# Side-chain changes in a nanobody designed against an Aeropyrum Rhs family protein

The target was an Rhs family protein from Aeropyrum, possibly a single domain of it. Its site was mostly helical, with a tryptophan and aliphatic side chains flanked by charged residues.

Target sequence: MPGEWLVSDRLQSIKEELKGLEPFSGYVWPLVRAAEKALEEGDVEAAEWLALIAEIRASYARHRAETSRRGRRF

Starting nanobody sequence: QVQLVESGGGLVQAGGSLRLSCAVSGRIDDDTLVGWFRQAPGKEREFVATIVWFEDVPLYADSVKGRFTISRDTAKNMVFLQMNSLKIEDTALYYCAVKSITASSSTGRPEYWKYWGQGTQVTVSS

Predicted starting complex, target first:
């Protein structure tokens, strides 16, 4: 499978996760859009790099969402 | 406003190592990229490496992968370029620069980088 397809699949997975992380996911979405633009331009390496950063930010958003839920349970 | 000052350039034999530093002053946000470019005499300025300030995620030009390592120290507001296995072709004026990660997808184009240092010379001899 070409590298473009692999990055596109990764971005789709990130987008699905981000929908479940609102309101904590807002600062991740610009990176997803930048990665998609890089793919449109044929710059697969840049797109992969941007997707990696988006995954890292998504992990921070997930943690914040989980911490917020635990705090509300006290 | 961001100001950049490079240091650490010098003369080094081929196969040797050198470490460049970039002191960054001003406020840096989550979307800041700091990068290194170089310009050899008679050539266009070319991308070397960049790092995302907050996430510590680097990107390298193919010509330097495996030989150069970019890093940053957020406490000291410094970015470094460790250059190993130096070649004569690495001789250039090395610049530190910044841009926003979301301003453009193209990191390799100097015109998208907003603030630049004055450069530090690296000369590799045989």
């Amino acid at each position: 499978m070409p590298g473009e397809w692999l990055v596109s699949d990764r971005l789709q997975s990130i987008k699905e996760e981000l929908k479940g992380l609102e309101p904590f996911s807002g600062y991740v979405w610009p990176l997803v859009r930048a990665a998609e633009k890089a793919l449109e331009e044929g710059d697969v390496e840049a797109a992969e790099w941007l997707a990696l950063i988006a995954e890292i930010r998504a992990s921070y958003a997930r943690h914040r969402a989980e911490t917020s839920r635990r705090g509300r349970r006290f | 406003q961001v100001q950049l000052v490079e240091s650490g350039g010098g003369l080094v034999q081929a196969g040797g190592s050198l470490r460049l530093s970039c002191a960054v002053s001003g406020r840096i946000d989550d979307d800041t990229l700091v990068g290194w470019f170089r310009q050899a005499p008679g050539k266009e300025r070319e991308f070397v490496a960049t790092i995302v300030w907050f996430e510590d995620v680097p990107l390298y030009a193919d010509s330097v992968k495996g030989r150069f390592t970019i890093s940053r120290d957020t406490a000291k507001n410094m970015v470094f370029l460790q250059m190993n296995s130096l070649k004569i072709e690495d001789t250039a004026l090395y610049y530190c620069a910044v841009k926003s990660i979301t301003a453009s997808s193209s990191t390799g184009r100097p015109e998208y980088w907003k603030y630049w240092g004055q450069g530090t010379q690296v000369t590799v001899s045989s």

All structures and outcomes were computational predictions, untested by experiment. Numbering was sequential along each chain, not by an antibody scheme. Each design was built on and compared with the best sequence so far, called the parent sequence.

## CDR3 and the charged surface

With S105G in CDR3, the nanobody was predicted to grip the target far more tightly than the starting sequence did. The serine had packed on target A38 and hydrogen-bonded to E41. Glycine instead made a backbone-to-backbone hydrogen bond with target A34, while binder S104 gained contacts with target K37 and E41. Removing the side chain probably let the loop settle against the helix. The mutation was kept.

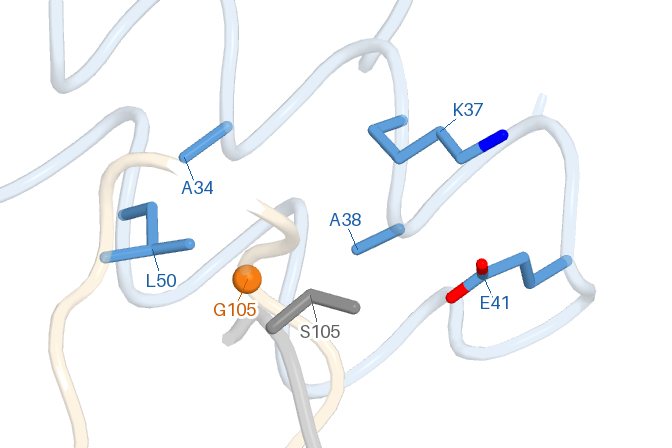
S105G beside target A34, K37, A38 and E41, with the old side chain gray, the new one orange and target residues blue. Throughout, dashed lines are the polar contacts of just the one model drawn; a bond that most other predictions lack is treated as absent in the text.

Together, T102D, A103S, S106G and G108R raised predicted binding. Binder G108 had only grazed target D43, whereas arginine formed salt bridges with D43 and E45. G106 held target E41 through its backbone, positions 102 and 103 remained peripheral, and the bond from G105 to target A34 was lost. Charge pairing was a plausible cause, although no mutation was isolated. All four entered the parent sequence.

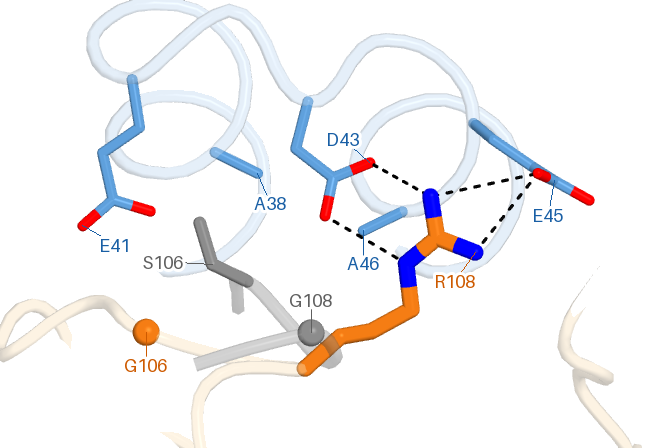
S106G and G108R with target E41, D43 and E45.

The computed outcome of D31P, L33W, S103G and R108K was strongly negative for binding. Lysine preserved the salt bridges to target D43 and E45, and tryptophan extended CDR1 packing from target W49 to A34 and L50. However, proline removed the salt bridge to target R57, and binder D30 lost its backbone bond to that residue. Disturbing CDR1 may have outweighed the added packing.

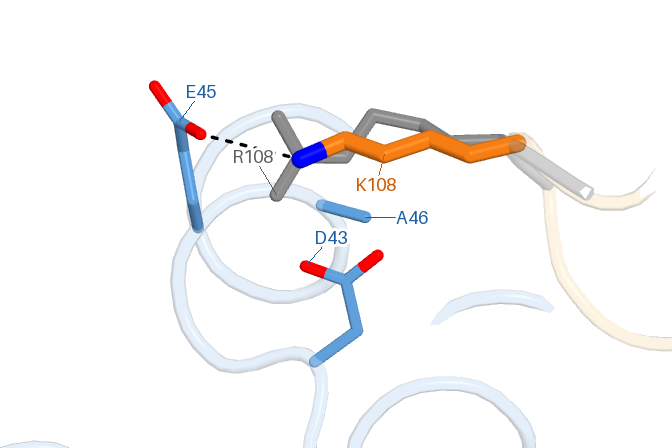
R108K with target D43, E45 and A46.

For modelled binding, R108L alone was detrimental. Leucine packed on target A46 but could not replace the salt bridges to D43 and E45, suggesting that this acidic patch favored a positive charge.

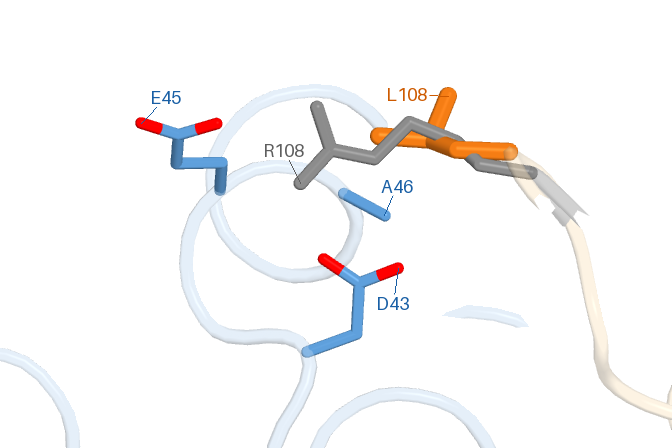
R108L with target D43, E45 and A46.

## Around target W49 and R57

There was reason to expect that T50I in CDR2 left binding about unchanged. Both residues packed on target W49, so the more hydrophobic side chain offered no evident advantage. Threonine was retained.

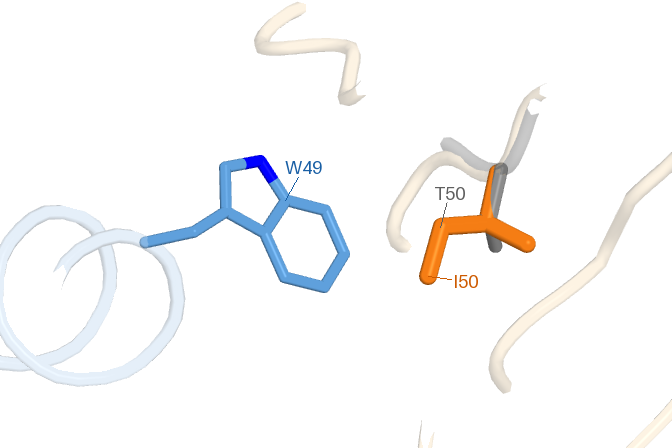
T50I against target W49.

Once D30I, F54L and D56G were made, the predicted grip was tighter than that of the parent sequence. Isoleucine in CDR1 kept the backbone hydrogen bond to target R57 and added packing on Y27, whose aromatic ring suits a nonpolar partner. In CDR2, L54 only brushed target R57, and position 56 had no stable contact before or after. The new packing offered a likely explanation but was not tested alone. All three mutations were carried forward.

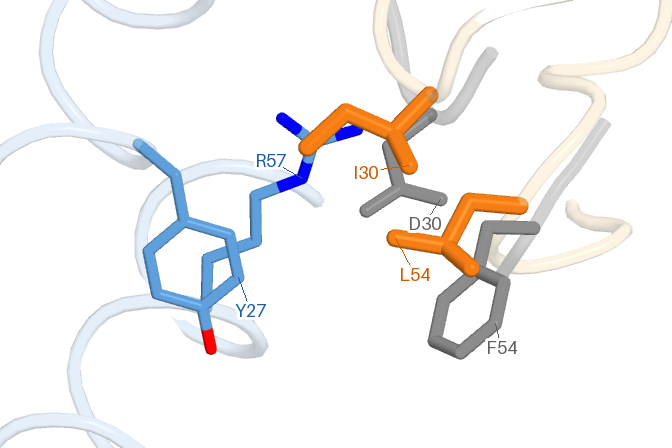
D30I and F54L near target Y27 and R57.

## CDR3 and its neighboring loops

G105L sharply lowered predicted binding. Leucine packed on target K37 and E41, which glycine had only skimmed, but binder T107 shifted from target A46 to W49 and binder R108 lost its packing on target E45. The side chain apparently displaced the loop.

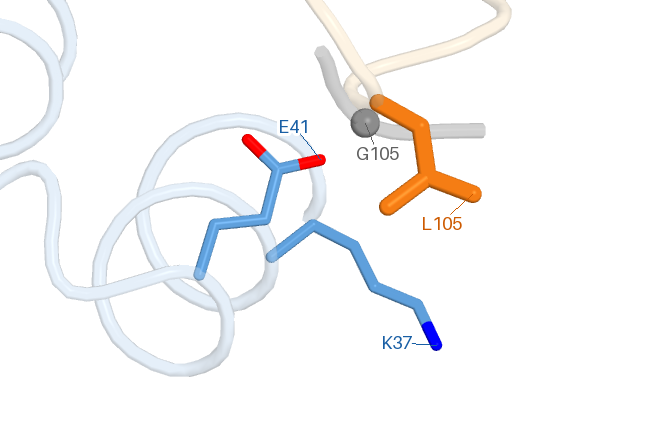
G105L with target K37 and E41.

Against the parent sequence, D31T, L59P and D102N were computed to be strongly negative for binding, and the nanobody could not be placed reliably. Binder D31 had paired with target R57, and binder L59 had packed on target E45, A46 and W49. Proline might also have distorted the adjoining CDR2 backbone, which hydrogen-bonded to target W49, but the individual effects were unresolved.

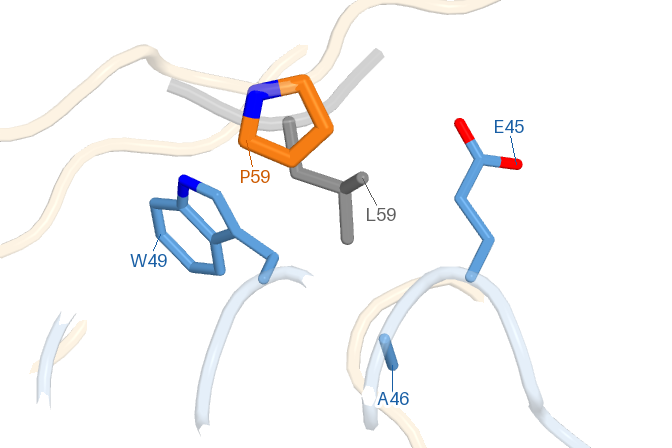
L59P with target E45, A46 and W49.

The combination of T50I, I101V, D102E and G106S was predicted to be detrimental to binding. Glutamate gained a salt bridge to target R33, and serine a hydrogen bond to D43. However, the shorter valine reduced packing on target L31 to a light touch, and binder T107 lost its packing on target A46. Since T50I alone had been neutral, the CDR3 changes were the likelier cause.

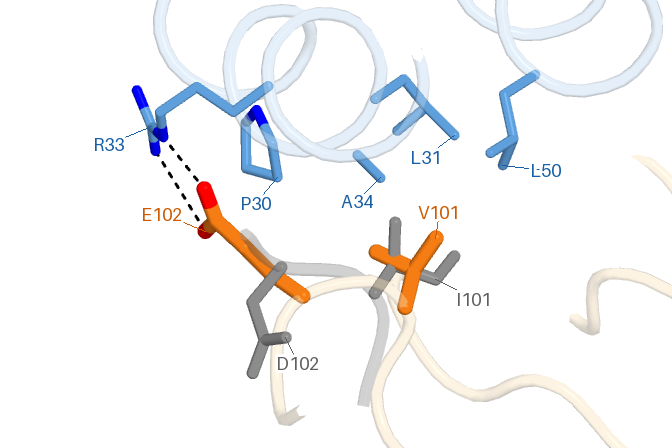
I101V and D102E with target P30, L31, R33, A34 and L50.

L33F, S103T, G105D and T107I were expected to make binding weaker. Phenylalanine added packing on target L50, isoleucine contacted W49 instead of A46, and aspartate formed a salt bridge with K37. Binder G106, however, lost its backbone bond to target E41. This was consistent with a side chain at 105 unsettling the loop, although the other mutations could have contributed.

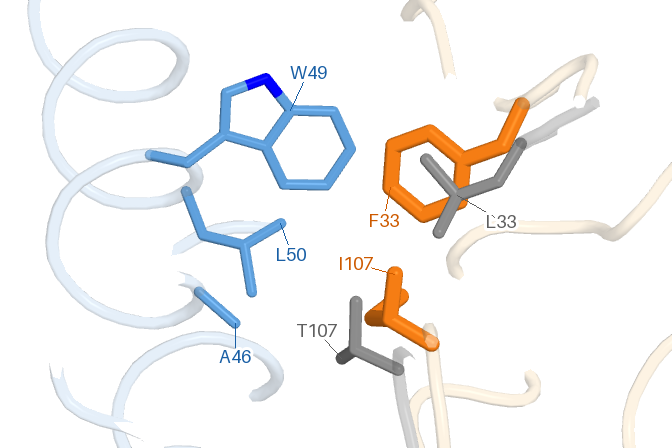
T107I and L33F with target A46, W49 and L50.

With T107V alone, the modelled nanobody gripped about as tightly as the parent sequence did. Similar in shape to threonine, valine exchanged packing on target A46 for glancing contacts with A46, W49 and L50. The hydroxyl seemed dispensable, but the mutation was not adopted.

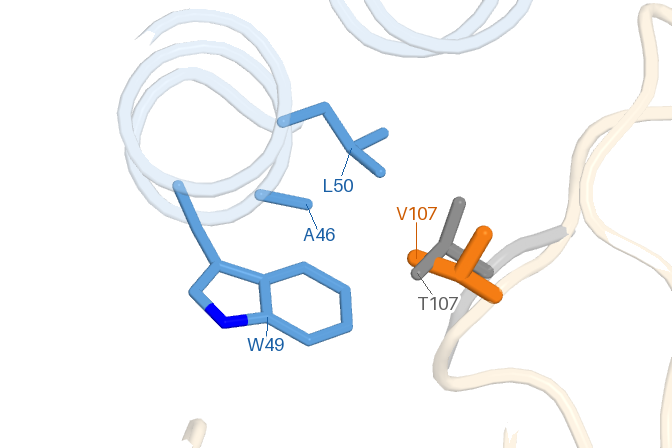
T107V with target A46, W49 and L50.

D31E, L33N, T107D and R108N greatly lowered predicted binding and left no dependable binding arrangement. In the parent sequence, binder L33 and T107 had packed on target W49 and A46, and R108 had paired with target D43 and E45. Putting polar groups on the hydrophobic surface, and an acid near the acidic patch while removing the arginine, plausibly undermined the interface.

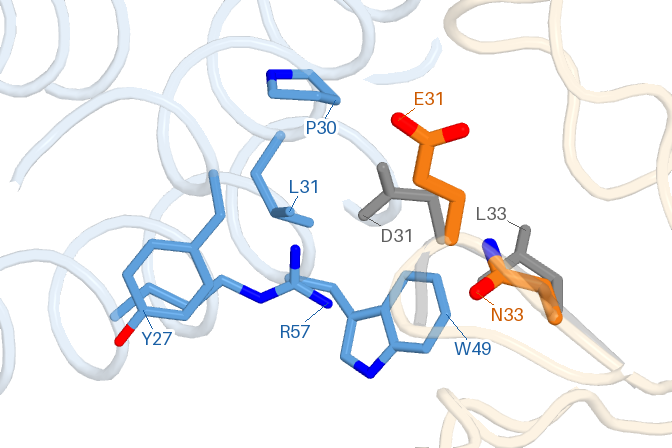
D31E and L33N, laid onto the parent sequence's pose, with target Y27, P30, L31, W49 and R57.

## CDR2 and the interface margins

The computed outcome of V52M, V57I and D102N was essentially flat for binding. Methionine packed on target W49 and I53 as valine had, and isoleucine kept the backbone bond to W49 and the packing on I53. Position 102 stayed marginal. These hydrophobic exchanges appeared to be tolerated, but the parent sequence was retained.

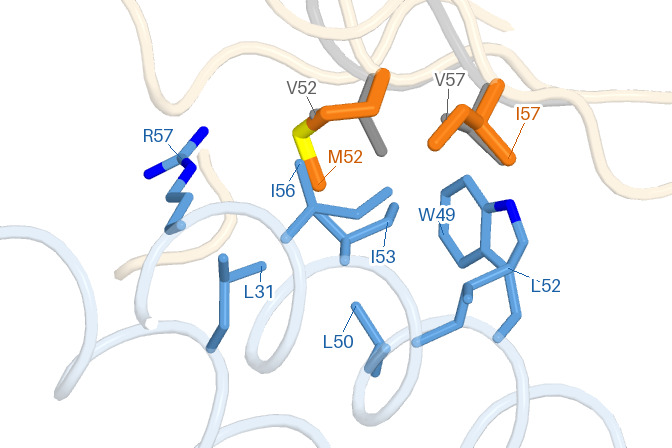
V52M and V57I with target W49, L52, I53 and I56.

For predicted binding, P58T, D102I, S103A and G105S were highly detrimental. Threonine kept the backbone bond to target W49, and isoleucine packed on P30. The restored serine again contacted target A38 and E41, while binder E55 lost packing on target I53 and R57. Reversing the earlier S105G gain probably contributed, though its share was not isolated.

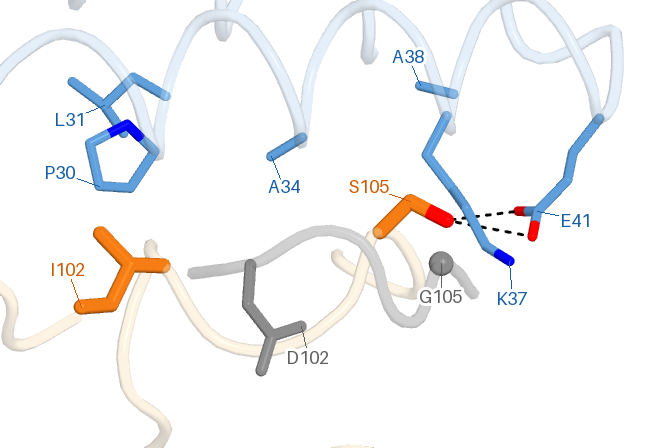
G105S and D102I with target P30, A34, K37, A38 and E41.

There was reason to expect much weaker binding with D31N, E55V, D102R and G105F. Both salt bridges to target R57 disappeared: asparagine kept only a hydrogen bond, and valine made no lasting contact. The new arginine only grazed the target. Phenylalanine packed on target K37, and binder G106 lost its bond to target E41. Lost charge pairing and crowding at 105 were both plausible causes.

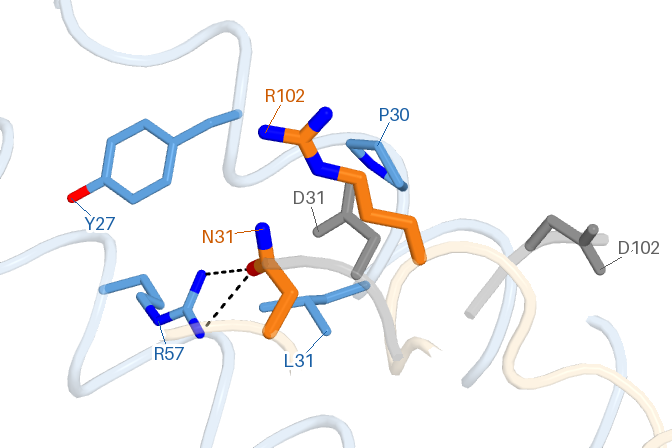
D31N and D102R with target Y27, P30, L31 and R57.

With D31N alone, the predicted grip roughly matched that of the parent sequence. Asparagine still packed on target P30 and replaced the salt bridge to R57 with a hydrogen bond. The charge at 31 therefore seemed dispensable while binder E55 remained, and this mutation alone did not explain the preceding loss. It was not adopted.

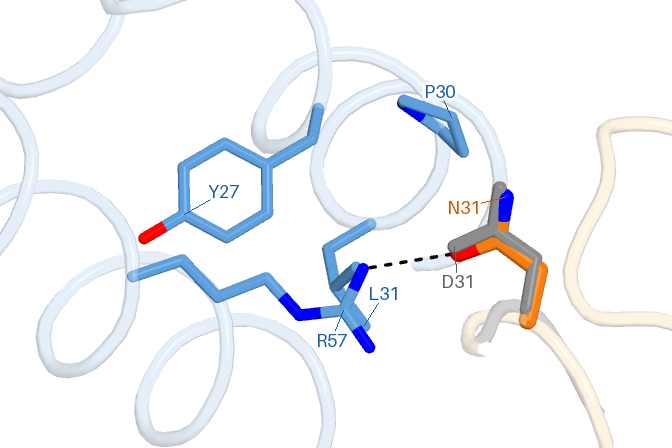
D31N with target Y27, P30, L31 and R57.

## The complete interface

The best design carried D30I, F54L, D56G, T102D, A103S, S105G, S106G and G108R. It was predicted to bind far better than the starting nanobody, with a confidently modelled interface.

Final sequence: QVQLVESGGGLVQAGGSLRLSCAVSGRIDIDTLVGWFRQAPGKEREFVATIVWLEGVPLYADSVKGRFTISRDTAKNMVFLQMNSLKIEDTALYYCAVKSIDSSGGTRRPEYWKYWGQGTQVTVSS

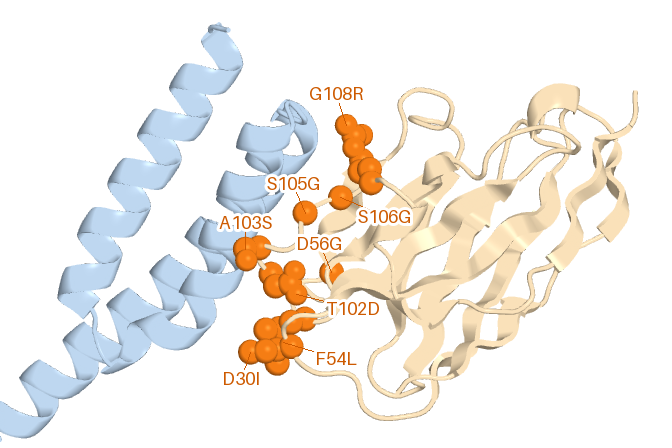
The whole final complex, with the target pale blue, the nanobody pale orange and side chains differing from the start as orange spheres.

The predictions favored a binder that covered target W49 and I53 with largely nonpolar side chains, here L33, T50, V52, V57 and L59, while the backbone at 57 and 58 hydrogen-bonded to W49. Binder I30 and I101 extended the packing to target Y27 and L31, and threonine or valine suited position 107 beside target A46. Charges flanked this core: binder R108 met target D43 and E45, binder K65 also met E45, and binder E55 with aspartate or asparagine at 31 met target R57.

The clearest predicted preferences were glycine at 105 and arginine over leucine at 108. The predictions argued against a side chain at 105 even when it added contacts and, less certainly because the mutations came in groups, against proline at 31 or 59, polar or charged replacements at 33 and 107, and loss of the acid at 55.